The target was a Holliday junction endonuclease from Streptosporangiales, or possibly one domain of it.

Target sequence: MNAVGLDLSLTATGIAPVSGVTLTVQPGKGLRGAARLAEMREGILTITTAGGVPDVVAIEGPAYSRALGAGHHEAAGLWWQVVCALHTAGIPYAVVTPSTLKKYATGRGNATKADMRVALLQRTGLDLRDDNQVDAWWLRCAALDSVCEAPVALPKAQRDALSKVEWPKAGA

Starting minibinder sequence: MEEELREAARKLEEIHERYPEDEREEPLFALLEEFLEAVPPGMREEARARGRKFIRFAYRSNTPENILSIFRNLVNFVQ

This is the structural model for those sequences.
């Protein structure tokens, strides 16, 4: 299965492409506003599809009930531009909330970034220093696990978090 | 092109040792040009465009192994 994980950020998006070798995408230095958003959208889609058309993209969604900081409008804009591009291209995707991803990866919906990194290190031996790459890795893992192709064997209690996700119909 | 991928992997390690992260774009473009010598002439223009686009977006905050995927993607494109 060709699965991709996306943890979107205006300044440093984490991507786990089909190879499972994670990457960070950053905008050109000094770009701001619309120019930054457009360049990030292009870079994200370029990397997401570089290894072929994904069968599924797992993208981290917003925590709808949390307070929004500066730049919320631009971050939401990037998120929707990427989701709309996936839709238009016919690329199936699923939205995974931060708390659902944390419960999947660690067993706790309120896990810290450090907890997410430790979980990855313990399960795989990978010591990814970039928090966005860690989250992207877990997003891809969740997409693969939704069809029983996960690269790690998590306890049922953790895998049960995926029942909250509306997964697209694979391959059919 | 397996020999070319091994050579690219060696040069990626050298670039990462020699240059700080945000100065690696131009050395990576130079490595791409060397790699393109092994690409069929009729495919070089598109391979260059693909490789430069990937480098532009991924040259920072990535390991040599992560960056090597650029060249693997070009091998797949050429096939």
């Amino acid at each position: 299965m060709n699965a991709v994980g996306l943890d979107l950020s205006l300044t440093a998006t984490g991507i786990a492409p089909v190879s499972g070798v994670t990457l960070t995408v950053q905008p050109g230095k000094g770009l701001r506003g619309a120019a930054r958003l457009a360049e990030m959208r292009e870079g994200i889609l370029t990397i997401t599809t570089a290894g072929g058309v994904p069968d599924v993209v797992a993208i981290e969604g917003p925590a709808y009930s949390r307070a929004l900081g500066a730049g919320h409008h631009e971050a939401a804009g990037l998120w929707w531009q990427v989701v709309c591009a996936l839709h238009t291209a016919g690329i199936p995707y699923a939205v995974v909330t931060p708390s659902t991803l944390k419960k999947y990866a660690t067993g706790r919906g309120n896990a810290t970034k450090a907890d997410m990194r430790v979980a990855l290190l313990q399960r795989t031996g990978l010591d990814l220093r970039d928090d966005n790459q860690v989250d992207a890795w877990w997003l891809r893992c969740a997409a693969l696990d939704s069809v029983c192709e996960a690269p790690v064997a998590l306890p049922k209690a953790q895998r049960d978090a995926l029942s909250k996700v509306e997964w697209p119909k694979a391959g059919a | 092109m397996e020999e070319e991928l091994r050579e690219a992997a060696r040069k990626l390690e050298e670039i990462h040792e020699r240059y700080p992260e945000d100065e690696r774009e131009e050395p990576l473009f130079a490595l791409l040009e060397e790699f393109l010598e092994a690409v069929p002439p009729g495919m070089r223009e598109e391979a260059r465009a693909r490789g430069r686009k990937f480098i532009r977006f991924a040259y920072r905050s990535n390991t040599p192994e992560n960056i090597l995927s650029i060249f693997r993607n070009l091998v797949n494109f050429v096939q």

All complexes were modelled, and the binding outcomes drawn from them are predictions rather than measurements.

The first variant changed binder Phe57 to Arg and Asn66 to Asp, and was predicted to bind far more weakly. Phe57, on helix 3, had rested against target Val25, Glu39, Glu42 and Gly43. Asn66, on helix 4, had touched target Val21 and hydrogen-bonded to the backbone of target Thr22. The variant could not be placed reliably; burying either new charge may have been costly.

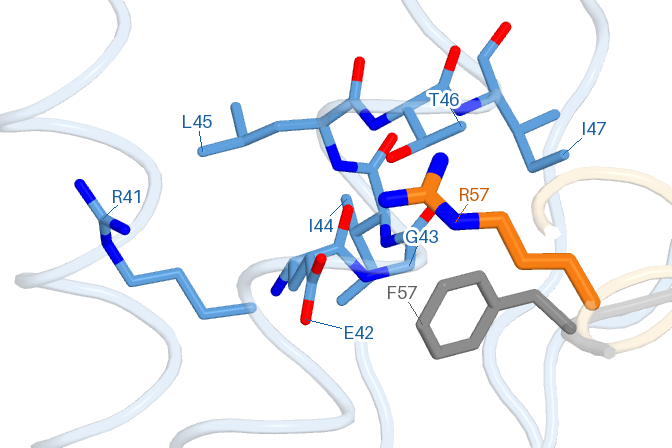
Phe57 to Arg overlaid on the earlier pose near target Glu42 and Gly43, with the old side chain gray, the new orange and target residues blue. These views use one predicted model apiece and draw its polar contacts as dashes; the description keeps to bonds found in a majority of the models.

Mutating Asn66 to Gln made the modelled interaction much stronger. Gln66 kept the contacts with target Val21 and Thr22 and added a hydrogen bond to target Gln133, probably through its longer reach. Elsewhere, binder Arg50, Arg56 and Ser69 gained contacts with target Ala50, Glu42 and Val21, respectively, while binder Phe54 left target Leu23. This variant became the parent sequence.

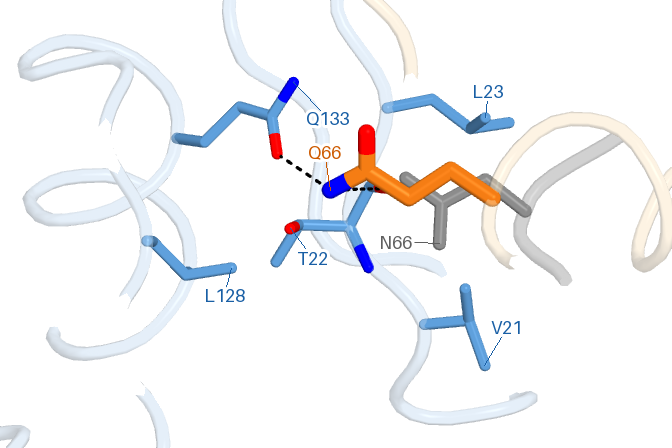
Asn66 to Gln beside target Val21, Thr22 and Gln133.

Arg50 to His with Ser69 to Pro was strongly disfavored by the calculation. His50 touched target Ala50 without the arginine's hydrogen bond to its backbone, and binder Arg56 lost its salt bridge to target Glu42. Pro69 still met target Val21, but proline may have strained helix 4.

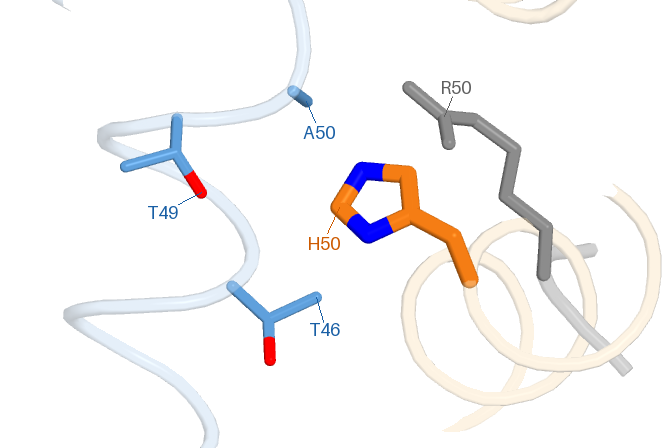
Arg50 to His near target Thr46, Thr49 and Ala50.

Changing Tyr59 to Gln and Ser61 to Lys, in the loop between helices 3 and 4, left predicted binding about the same. Tyr59 had only grazed target Lys29, so presumably had little to lose. Lys61 lay against target Thr24 and Gln26, perhaps offsetting the loss of the serine's hydrogen bond to the latter. The parent sequence was retained.

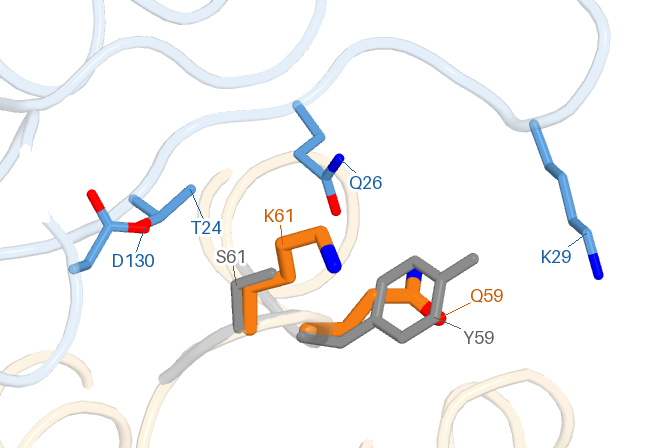
Tyr59 to Gln and Ser61 to Lys with target Thr24, Gln26 and Lys29.

Arg50 to Tyr with Ser61 to Thr was predicted to weaken binding greatly. Thr61 preserved the serine's contacts, whereas Tyr50 leaned on target Ala50 without bonding to its backbone. Binder Asn73 also lost its hydrogen bond there, suggesting a disturbance around that site, although neither mutation was tested alone.

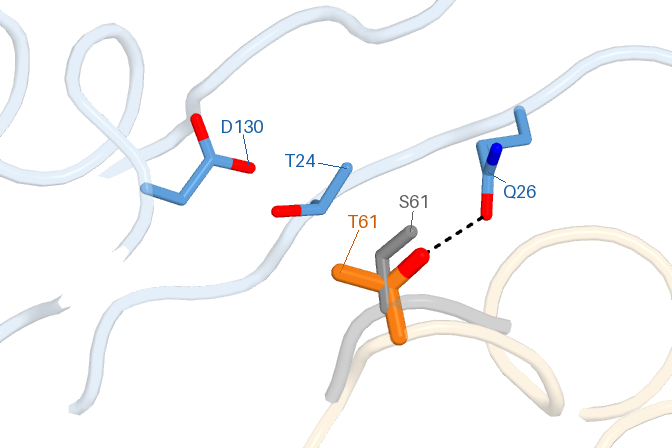
Ser61 to Thr beside target Thr24 and Gln26.

With Asp22 to Gln and Arg50 to Ile, the modelled interaction got weaker. Neither new residue held a lasting contact with the target. Asp22, in a binder loop, had only brushed target Lys29 in the parent sequence, but may have offered some charge attraction. Isoleucine's side chain could not replace the arginine's hydrogen bond to target Ala50.

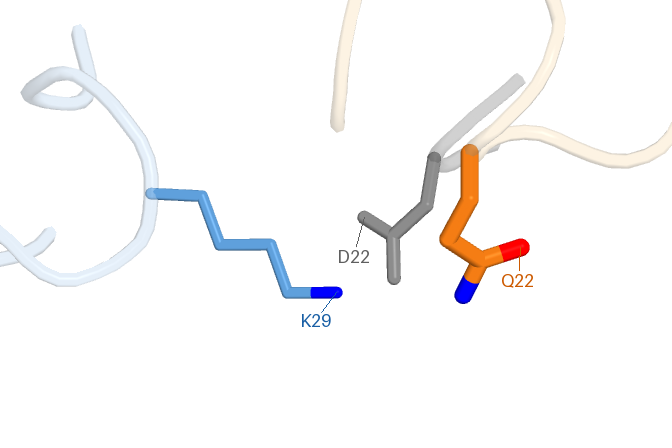
Asp22 to Gln near target Lys29.

A variant carrying Arg60 to Phe and Asn62 to Ser was predicted to bind much more weakly. Arg60 had lain along target Gln26 and Lys29 and hydrogen-bonded to the backbone of target Pro27, while Asn62 had bonded to target Gln133 and the target Thr24 backbone. No dependable pose emerged, plausibly because these polar loop contacts had helped orient the binder.

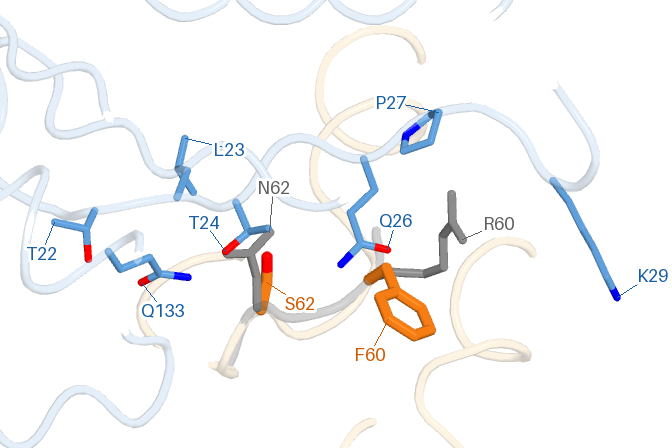
Arg60 to Phe and Asn62 to Ser with target Thr24, Pro27 and Gln133.

Ser61 to Val with Asn62 to Gln was heavily disfavored by the calculation. Val61 lacked the hydroxyl for bonding to target Gln26 and scarcely reached target Thr24, while Gln62 kept none of the asparagine's contacts. Lengthening an amide had helped at binder position 66, but the loop may have needed the shorter one.

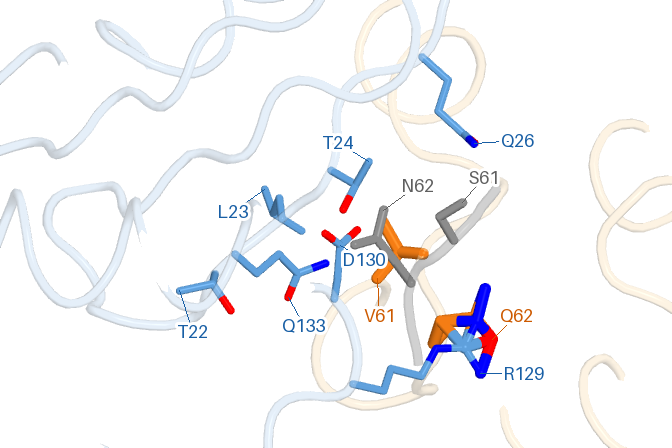
Ser61 to Val and Asn62 to Gln beside target Thr24, Gln26 and Gln133.

Combining Asp22 to Gln with Arg60 to Phe made the modelled interaction far weaker. Binder position 22 remained marginal. Phe60 still touched target Gln26 but lost the contact with target Lys29 and the hydrogen bond to target Pro27, making it the likelier cause. The binder's hydrogen bonds to target Ala50 also disappeared.

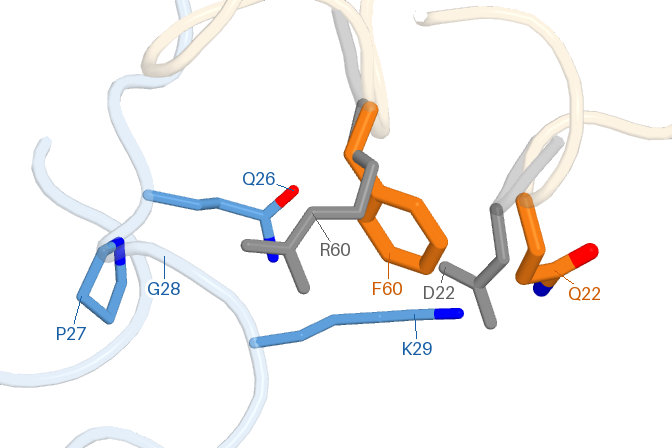
Asp22 to Gln and Arg60 to Phe near target Gln26, Pro27 and Lys29.

The single mutation Gln66 to Leu was predicted to weaken binding sharply, and the complex could not be modelled with confidence. Leucine's side chain could not hydrogen-bond to target Thr22 or Gln133, which suggested that nonpolar contact with target Val21 was not enough at this position.

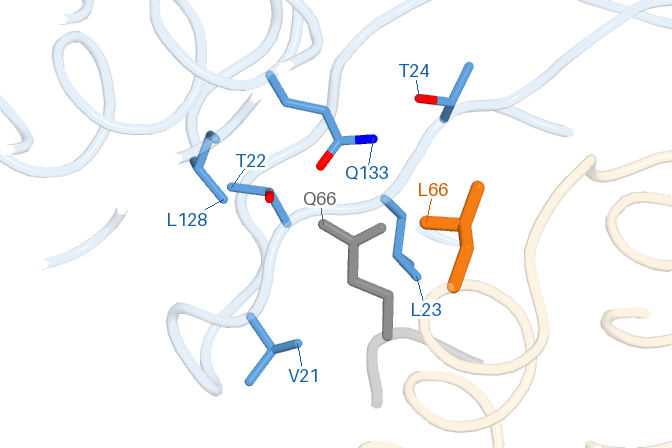
Gln66 to Leu with target Val21, Thr22 and Gln133.

Asn62 to Ser with Gln66 to Asp was strongly disfavored by the calculation, leaving the binding mode uncertain. Both original amides had linked target Gln133 with the nearby target backbone. Serine was probably too short to do this, and a charged aspartate side chain has no hydrogen to donate.

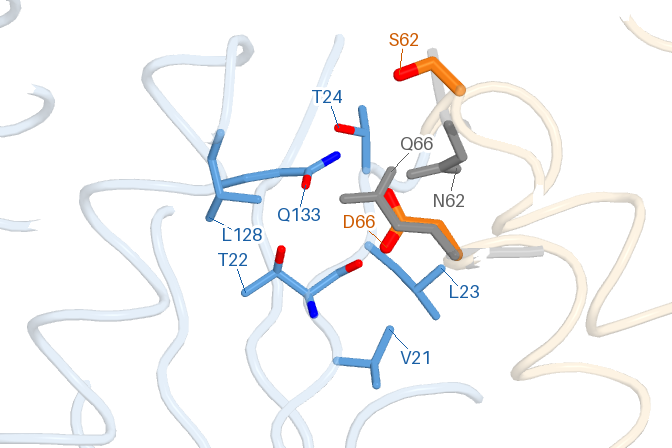
Asn62 to Ser and Gln66 to Asp overlaid on the earlier pose, near target Thr22, Thr24 and Gln133.

Lys53 to Ile with Arg60 to Tyr made the modelled interaction much weaker. Ile53, on helix 3, kept contact with target Thr46 but lost the salt bridge to target Glu42, and binder Arg56 also lost its bridge to that residue. Tyr60 stayed against target Gln26 and Lys29 without bonding to target Pro27. Packing alone apparently did not replace the polar contacts of the original basic residues.

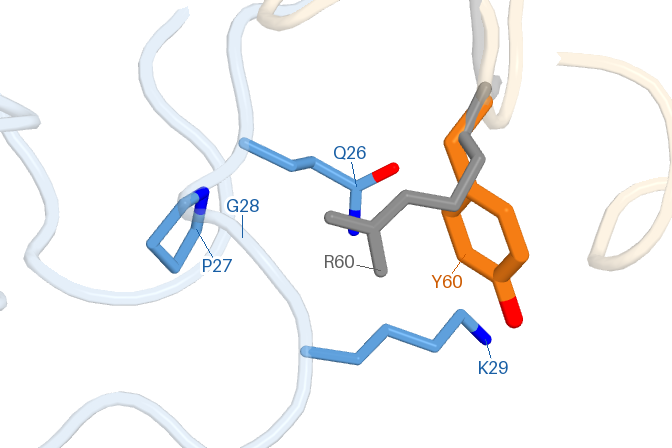
Arg60 to Tyr beside target Gln26, Pro27 and Lys29.

After Lys53 to Tyr and Phe57 to Gln, the binder was predicted to bind far more weakly. In the parent sequence, Lys53 had formed a salt bridge with target Glu42, and Phe57 had covered target Glu39, Glu42 and Gly43. No trustworthy pose was obtained, but removing both the charge at binder position 53 and the flat ring at 57 plausibly loosened the hold on this target helix.

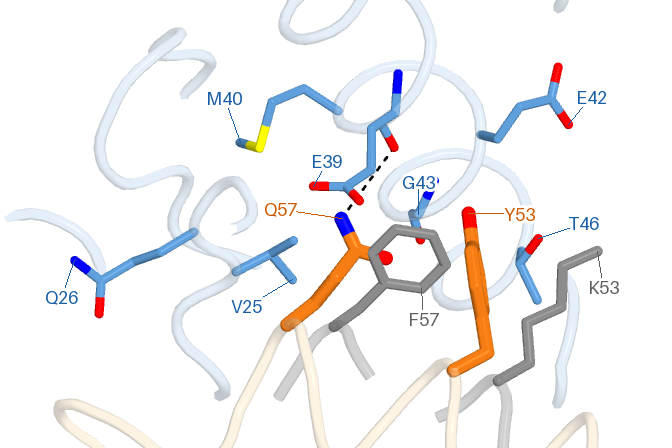
Lys53 to Tyr and Phe57 to Gln with target Glu39, Glu42, Gly43 and Thr46.

Ser69 to Ala with Phe77 to Ala was predicted to weaken binding greatly. Ala69 no longer held target Val21, and binder Phe57 and Asn73 lost hydrogen bonds to the target backbone. Phe77 had no lasting target contact, so direct contacts explained little of its role; its ring may have supported the binder's fold.

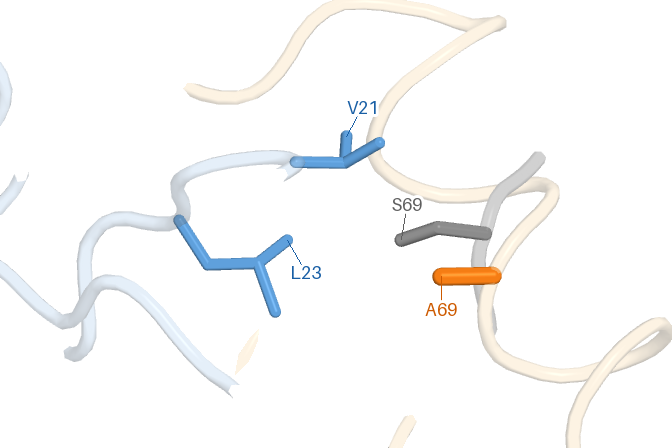
Ser69 to Ala near target Val21 and Leu23.

Ala58 to Thr with Ser61 to Gly was favored by the calculation. Ala58 had only skimmed target Thr24, whereas Thr58 settled against target Ile47. Gly61 hydrogen-bonded through its backbone to target Thr24 and Gln133, perhaps aided by glycine's flexibility, and binder Arg60 took over bonding to target Gln26. The mutations were not separated, and both entered the parent sequence.

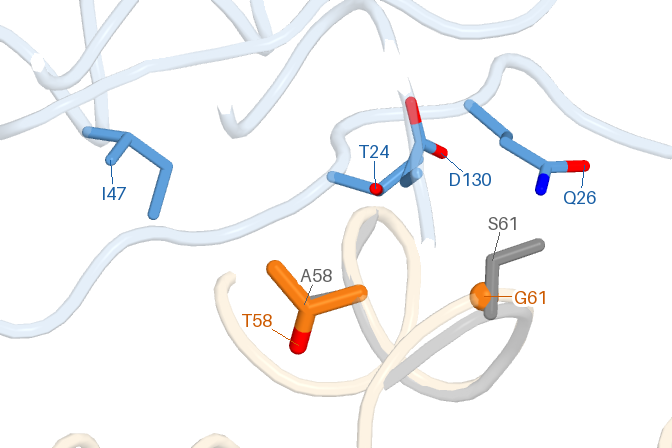
Ala58 to Thr and Ser61 to Gly with target Thr24, Gln26 and Ile47.

Glu25 to Gln left the modelled interaction essentially unchanged. This position on binder helix 2 made no persistent target contact with either side chain, and the mutation was not carried forward.

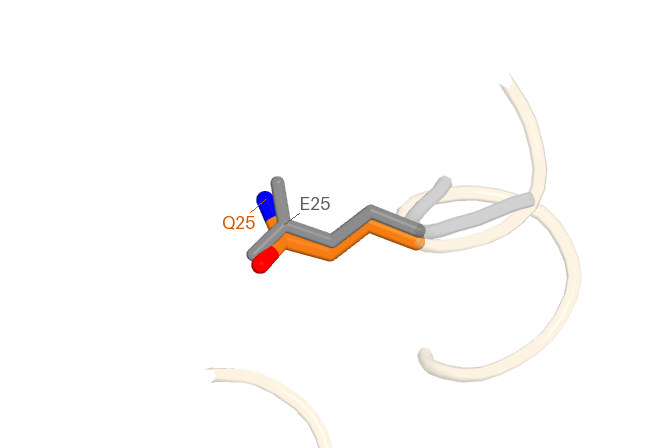
Glu25 to Gln, with no target residue close enough to draw.

With Phe54 to Gln and Asn73 to Phe, the binder was predicted to bind more tightly. Gln54, on helix 3, kept contact with target Ile47 but gave up target Thr46 and Ala50. Phe73, on helix 4, spread across target Pro17, Ser19, Ala50 and Gly51. That broader packing may have outweighed the loss of the hydrogen bonds to target Ala50 and of binder Arg56's salt bridge to target Glu42. Both mutations were kept.

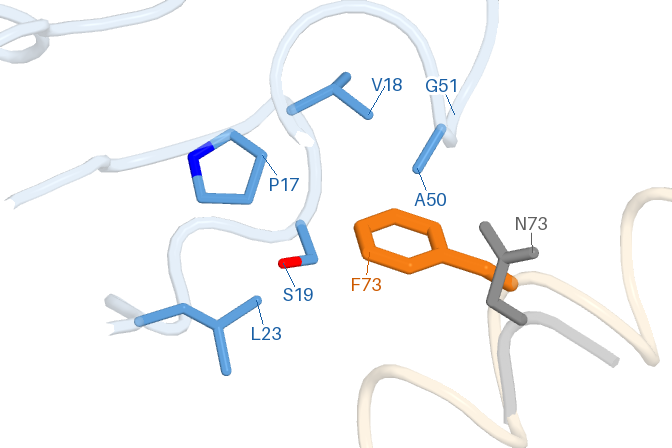
Asn73 to Phe among target Pro17, Ser19, Ala50 and Gly51.

This variant was the best overall and was predicted to bind far more tightly than the start, carrying Phe54 to Gln, Ala58 to Thr, Ser61 to Gly, Asn66 to Gln and Asn73 to Phe.

Final sequence: MEEELREAARKLEEIHERYPEDEREEPLFALLEEFLEAVPPGMREEARARGRKQIRFTYRGNTPEQILSIFRFLVNFVQ

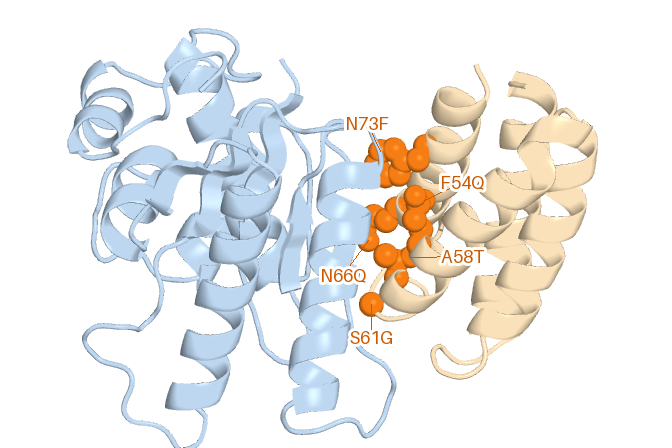
The final complex, with the target pale blue, the binder pale orange and side chains differing from the start as orange spheres.

Overall, the predictions favored hydrogen bonds along target Thr22 to Pro27 and to target Gln133, supplied by binder Arg60, a flexible Gly61, the short amide of Asn62 and the longer amide of Gln66. Against the target helix spanning Glu39 to Ile47, they favored a binder with a positive Lys53, an aromatic Phe57 and a compact Thr58. An aromatic ring at binder position 73, accompanied by Gln54, suited the target surface around Pro17 and Ala50. The predictions disfavored variants with leucine or aspartate at binder position 66, aromatics at 60, polar replacements at 57, or substitutions at 50, 53, 62, 69 or 77. Only position 66 among these was varied alone, so the other preferences remained inferences from paired mutations.